Side-chain replacements in a minibinder against a Mesorhizobium esterase domain

The starting design is a 77-residue minibinder that lays a long helix across its target, an SGNH hydrolase-type esterase domain-containing protein from an unclassified Mesorhizobium.

Target sequence: MIARARLNGIKVLLGTLPPFSGAFEGQPLRTFYSPTKERDREAVNAWIRTSGEADAVVDFERALADPANPSRLLAAFDCGDGLHPSDGGYAEMARLFEEAFESLLRGQ

Starting design: MSDFEDLYRWSLETWSRAFRAFLRRLRERGRRPPPFDGLVVMVIDRDGRRRVVAVFSPGEDRPLSAEEALEILERRS

Computed backbone of the complex, before any changes:
Amino acid sequence: MIARARLNGIKVLLGTLPPFSGAFEGQPLRTFYSPTKERDREAVNAWIRTSGEADAVVDFERALADPANPSRLLAAFDCGDGLHPSDGGYAEMARLFEEAFESLLRGQ
Amino acid sequence: MSDFEDLYRWSLETWSRAFRAFLRRLRERGRRPPPFDGLVVMVIDRDGRRRVVAVFSPGEDRPLSAEEALEILERRS
């Protein structure tokens, strides 16, 4: 799909997956995190950053991560469950989308 | 469900909300989406295989399925 879209003149943006190692921490009956999910997230993010398949990369992982603990959401961007962004987190993702679109328009 | 299904659902929910926030940001500034057929593609790796999760077009206010995105590509080819 990606290569076919680009051959047809469609611009492709790929976004990295935000961190979720803090998911449902302190809520023992709720679960999301697994070592398999973490491995898959890391693998896809590495591919997104290095593959050359996209016209632009939107690095949501770096933007939303706690710099002191990058496998976790920064508190300000965490809605409180360690998994879903806060309103501020979504606003930051939206800013990154806008920046990426503006970059693609300039490169035309 | 499977670990892949959990990642798929979470990614779709998260990116859909982020994309709607992006569109709202443009509207609040009196701006329109760019006038080109652009796609935002989410990809999830499953055992070394990449999967398209969602496709976003600036002209749409909801994510497209992989099937809908392929139809757009077919119309352009």

That first helix runs from the target's Phe20 and Lys37 to its Phe97 and Phe101. The binder's first strand pairs with the target's backbone at Lys11 and Leu13, while its second strand and second helix touch the target nearby. All structures and effects on binding here are computed from a prediction of the interface, not measured. Each candidate makes one replacement in the baseline, the best design so far.

Would D45N, in the binder's first strand, make a stronger or a weaker predicted binder?

Result: Much stronger, it seems. Asp45 touches the target's Val44; Asn45 keeps that contact and also settles against Asp40. Removing a negative charge beside this acidic residue probably relieves repulsion. This candidate becomes the baseline.

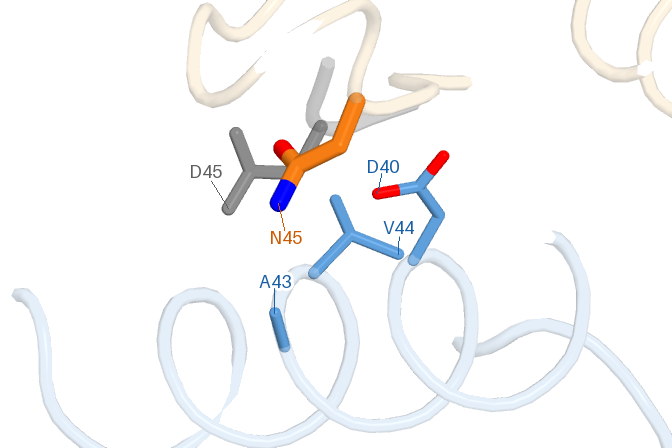
D45N beside the target's Asp40, Ala43 and Val44, with the old side chain gray, the new one orange and target residues blue. Only one of the repeated predictions is pictured each time, with dashes for its possible hydrogen bonds; the text counts only contacts that most of the models share.

Is R17G, in the first helix, likely to strengthen binding?

Result: No, the prediction is weaker binding. Arg17 forms a salt bridge with the target's Asp87 and lies against Tyr90. Glycine loses the bridge, only grazes Tyr90 and may also loosen the helix.

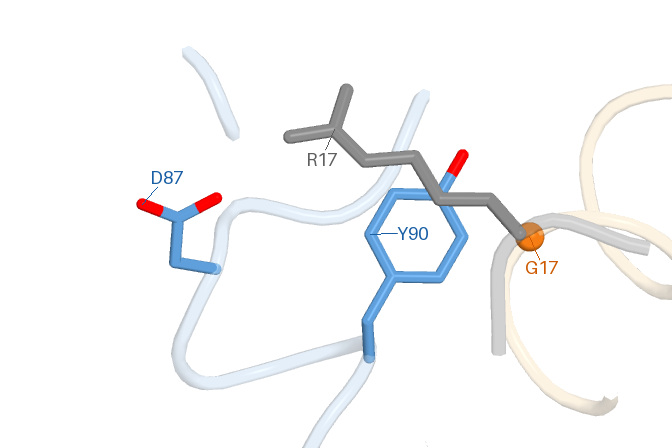
R17G with the target's Asp87 and Tyr90.

Does L39E, in the first strand, weaken or strengthen predicted binding?

Result: It weakens it greatly. Like leucine, glutamate touches the target's Ile10 and bonds to Lys11 through its backbone, but the backbone hydrogen bond to Leu13 disappears. A charge in this nonpolar spot probably disturbs the strand pairing.

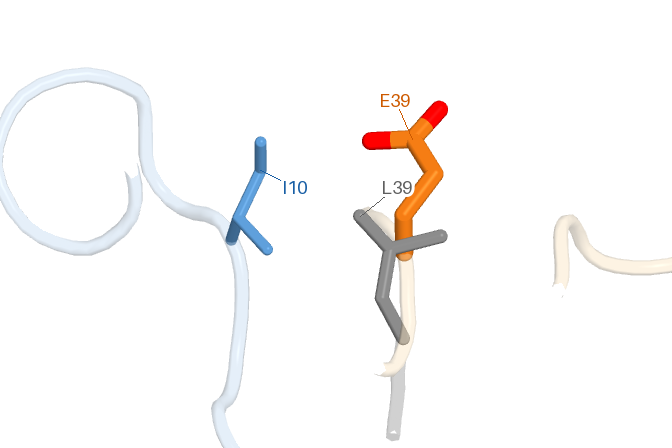
L39E near the target's Ile10, with the old binder overlaid on the new pose.

Would P34T, in the loop after the first helix, give stronger or weaker modelled binding?

Result: Neither; it seems equivalent. Pro34 rests on the target's Leu105, whereas threonine finds no lasting partner, suggesting that this contact is dispensable. Proline stays in the baseline.

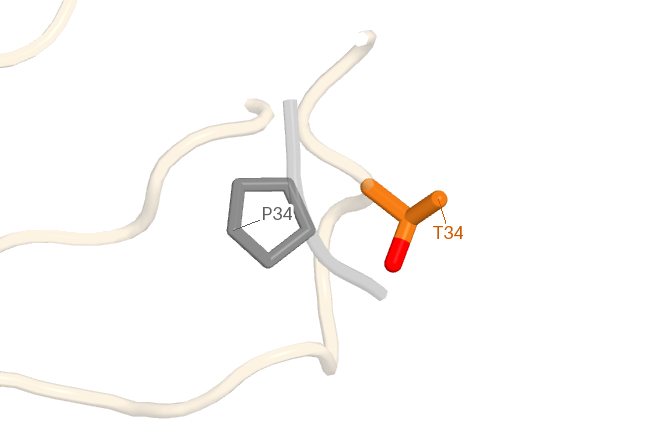
P34T, with the old binder overlaid on the new pose and no target residue close enough to draw.

Is R25K, in the first helix, likely to strengthen binding?

Result: No, it is predicted to be neutral. Lysine preserves arginine's salt bridge with the target's Glu98, so either positive side chain appears to serve. Arg25 is retained.

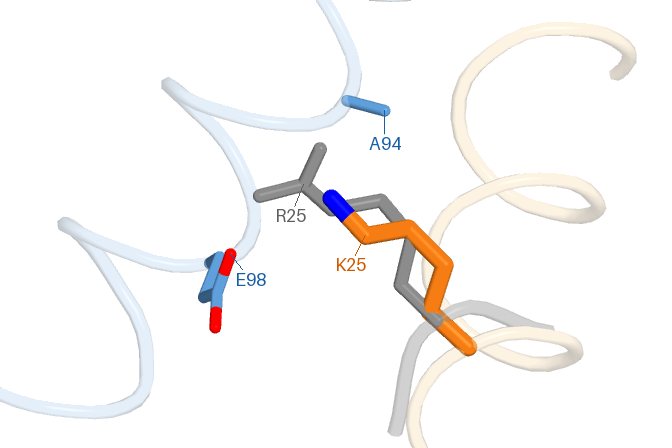
R25K with the target's Ala94 and Glu98.

Does D6F, early in the first helix, weaken or strengthen computed binding?

Result: It weakens it sharply. Asp6 touches the target's Phe32 and forms a salt bridge with Lys37. Phenylalanine touches both and reaches Phe20 and Leu83, but offers the lysine no polar partner. It may also crowd the binder's Trp10, which loses contact with Phe32.

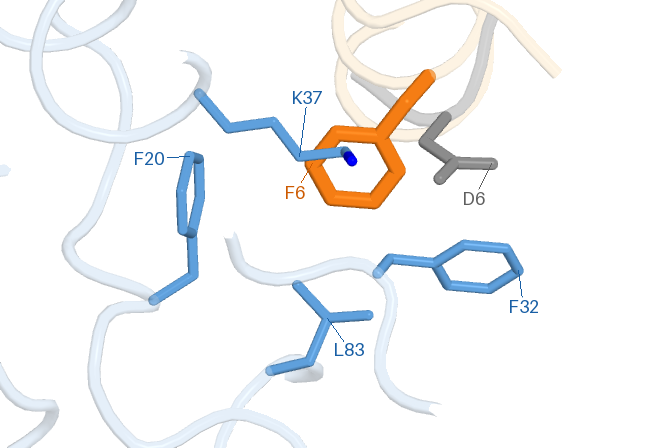
D6F among the target's Phe20, Phe32, Lys37 and Leu83.

Would R50I, in the second strand, make a stronger or a weaker predicted binder?

Result: Weaker, it seems. Arg50 lies against the target's Trp47. Isoleucine touches both Trp47 and Val44, but cannot supply the attraction between a positive charge and an aromatic ring, a possible reason for the decline.

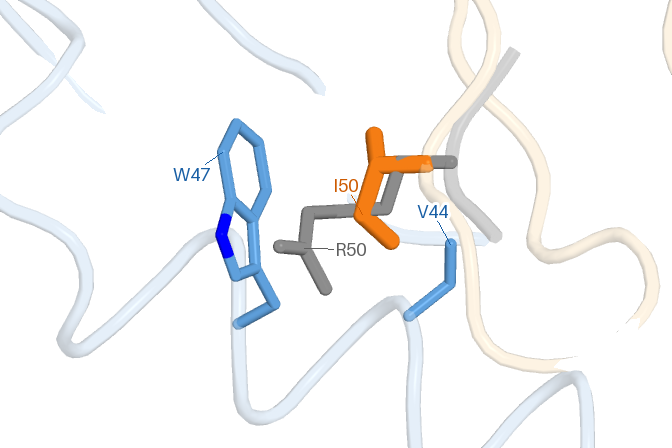
R50I with the target's Val44 and Trp47.

Is R50V, at the same position, likely to strengthen binding?

Result: No, the model has it weakening. Valine also adds Val44 to the contact with the target's Trp47. Both branched replacements suggest that extra nonpolar contact cannot make up for arginine's reach or charge.

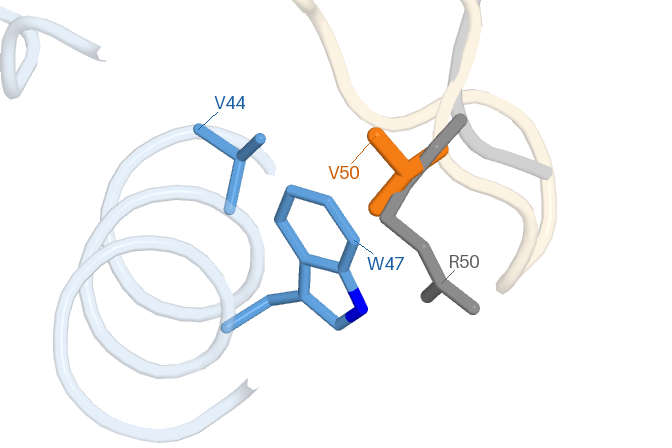
R50V with the target's Val44 and Trp47.

Does N45Q, in the first strand, weaken or strengthen predicted binding?

Result: It weakens it. Glutamine keeps asparagine's contacts with the target's Asp40 and Val44, and even hydrogen-bonds to Asp40. However, the binder's acidic Asp47 now lies near Asp40, and its Asp6 and Leu7 lose packing against the target's Lys37. The longer side chain may shift the fit.

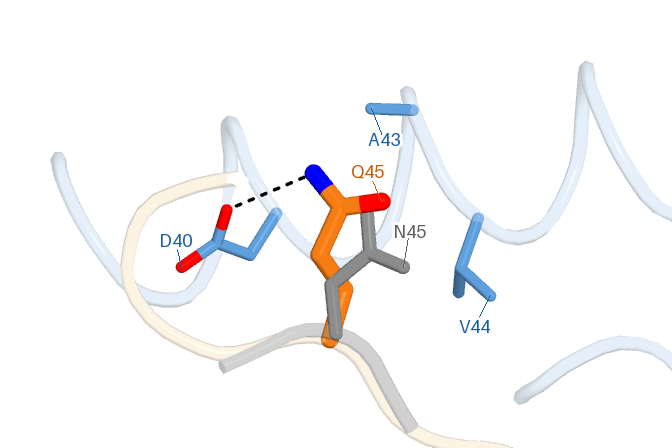
N45Q with the target's Asp40, Ala43 and Val44.

Would S11R, in the first helix, give stronger or weaker modelled binding?

Result: Weaker, it seems. Ser11 only brushes the target's Leu17. Arginine packs there and hydrogen-bonds to the backbone of Pro18, but brings its charge close to the target's Arg41. That repulsion may outweigh the gains.

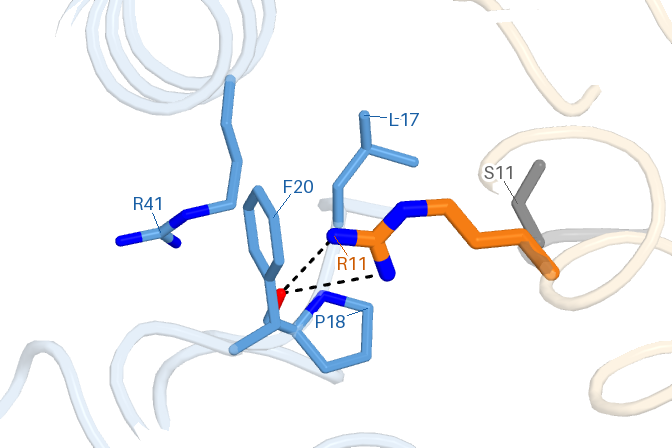
S11R with the target's Leu17, Pro18, Phe20 and Arg41.

Is F22M, in the first helix, likely to strengthen binding?

Result: No, binding is expected to weaken. Both side chains touch the target's Ala94, Phe97, Glu98 and Phe101, so the partners alone do not explain it. A rigid ring may fill this partly aromatic patch better than flexible methionine.

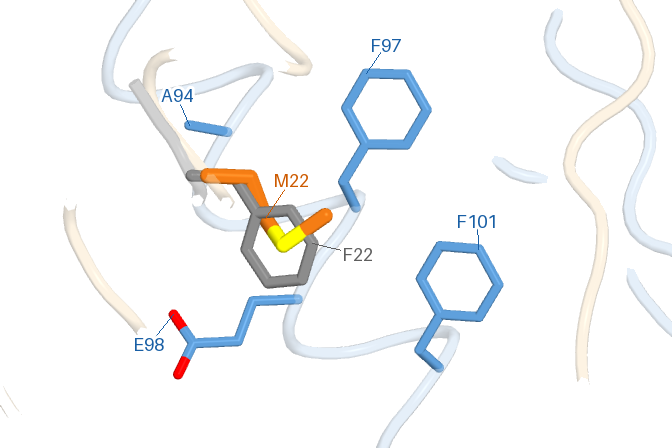
F22M against the target's Ala94, Phe97, Glu98 and Phe101.

Does N45S, in the first strand, weaken or strengthen computed binding?

Result: It weakens it. Serine still touches the target's Asp40 but loses Val44. With serine apparently too short and glutamine too long, size seems to matter here as well as charge.

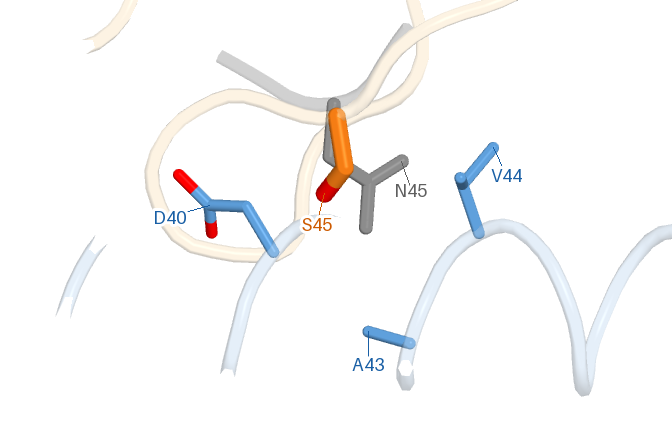
N45S with the target's Asp40, Ala43 and Val44.

Would F56W, in the second strand, make a stronger or a weaker predicted binder?

Result: Weaker, it seems. Phe56 skims the target's Phe97 and Phe101, while tryptophan holds no stable contact. The binder's Val41 also loses its backbone bond to the target's Gly15, so the larger ring may disturb the neighbouring strand.

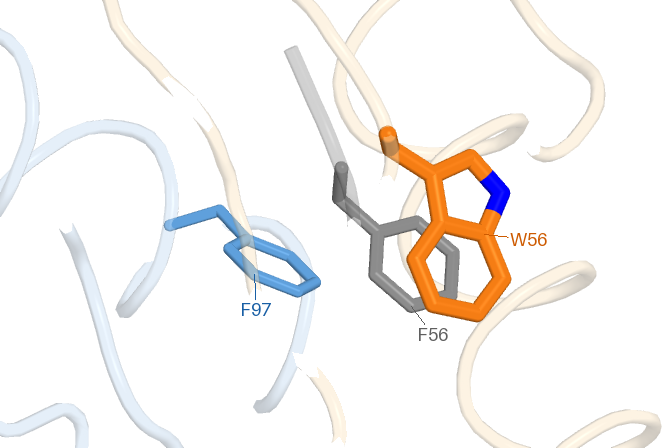
F56W near the target's Phe97.

Is D37R, in the loop before the first strand, likely to strengthen binding?

Result: No, it is predicted to weaken it. Both residues form a backbone hydrogen bond with the target's Lys11, leaving the cause unclear. Strand pairing with the target's Gly15 is again lost.

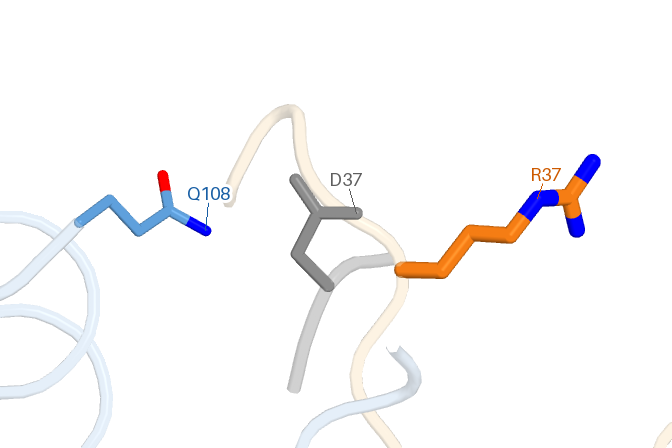
D37R with the target's Gln108.

Does L39A, in the first strand, weaken or strengthen predicted binding?

Result: It strengthens it. Alanine gives up leucine's contact with the target's Ile10 but, unlike glutamate, keeps the backbone bonds to both Lys11 and Leu13. The binder's Leu26 and Asp37 now reach the target's Leu105 and Leu104, respectively, so a small uncharged side chain may allow closer seating. The baseline now carries D45N and L39A.

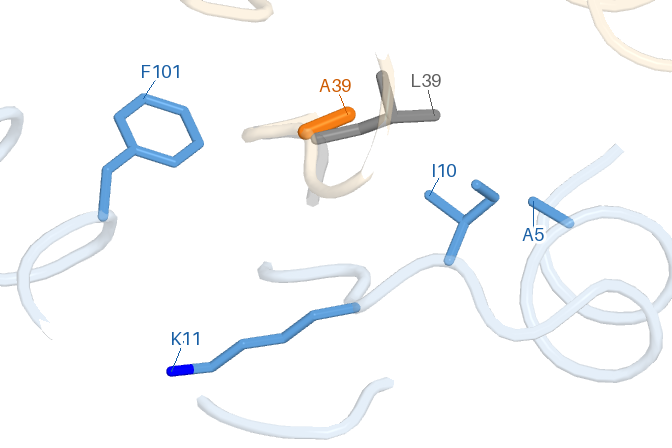
L39A with the target's Ala5, Ile10, Lys11 and Phe101.

Would D6Q, in the first helix, give stronger or weaker modelled binding?

Result: Neither; it seems equivalent. Glutamine still touches the target's Phe32 and Lys37, and a hydrogen bond to Lys37 replaces the salt bridge. Together with D6F, this suggests that polarity matters more here than charge. Asp6 stays.

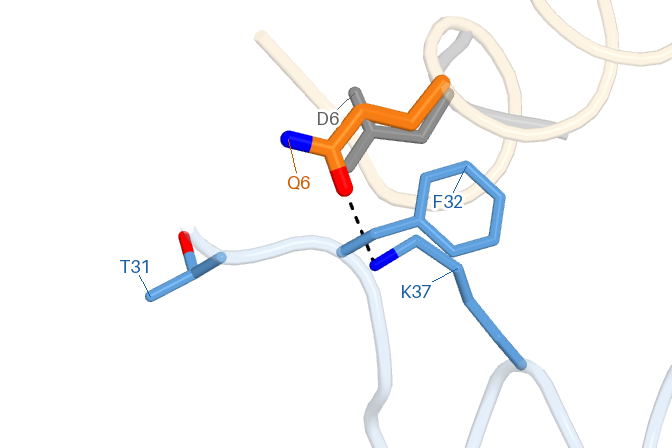
D6Q with the target's Thr31, Phe32 and Lys37.

Is F36L, in the loop before the first strand, likely to strengthen binding?

Result: No, the prediction is weaker binding. Phe36 rests on the target's Ile10, while leucine meets Leu104 instead. The contacts that the binder's Leu26 and Asp37 gained with L39A vanish, suggesting that the ring helps position this loop.

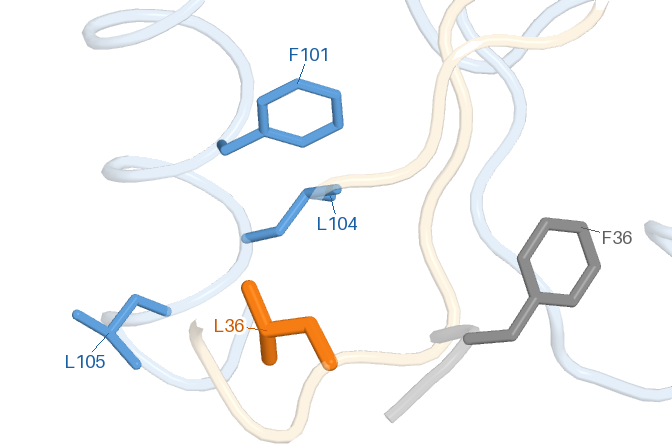
F36L near the target's Phe101, Leu104 and Leu105, with the old binder overlaid on the new pose.

Does R76Y, in the second helix, weaken or strengthen computed binding?

Result: It weakens it greatly. Arg76 makes only glancing contact with the target's Ile10, whereas tyrosine packs against Asn8. The binder's Leu26 and Asp37 again lose their holds on the target's Leu105 and Leu104. The pose may shift, though the contacts do not explain so large a drop.

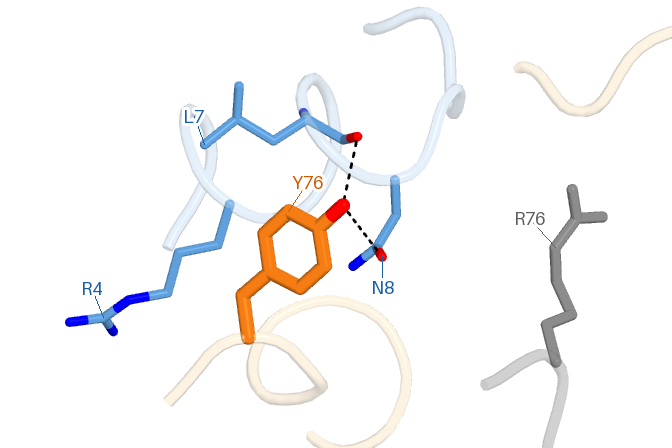
R76Y near the target's Arg4, Leu7 and Asn8, with the old binder overlaid on the new pose.

The best design overall carries D45N and L39A. Its interface is confidently modelled, and its predicted binding is far stronger than the starting design's.

Final design: MSDFEDLYRWSLETWSRAFRAFLRRLRERGRRPPPFDGAVVMVINRDGRRRVVAVFSPGEDRPLSAEEALEILERRS

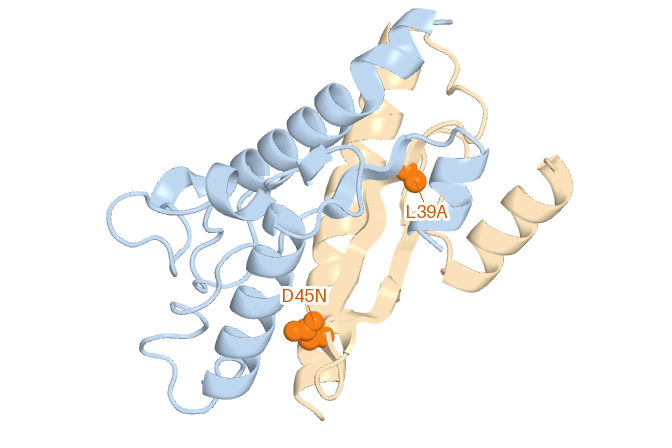
The final complex, with the target pale blue, the binder pale orange and the changed side chains as orange spheres.

The predictions favor a binder whose first strand pairs with the target's Lys11, Leu13 and Gly15, with small, uncharged alanine at binder position 39. At position 45 they favor asparagine, neutral and sized to meet the target's Asp40 and Val44.

Aromatic side chains carry much of the modelled packing. The binder's Phe22 sits against the target's Phe97 and Phe101, and its Phe36 against Ile10. Its Trp10 and Trp15, never replaced, meet the target's Phe20 and Phe60, respectively. The predictions also favor a polar residue at binder position 6 for the target's Lys37, and arginine at 17 and 50 for its Tyr90 and Trp47. Position 25 accepts arginine or lysine, and 34 tolerates threonine.

They disfavor acidic side chains at binder positions 39 and 45, arginine at 11 or 37, a ring at 6, tryptophan at 56 and tyrosine at 76. On this target, added contact alone does not reliably improve predicted binding.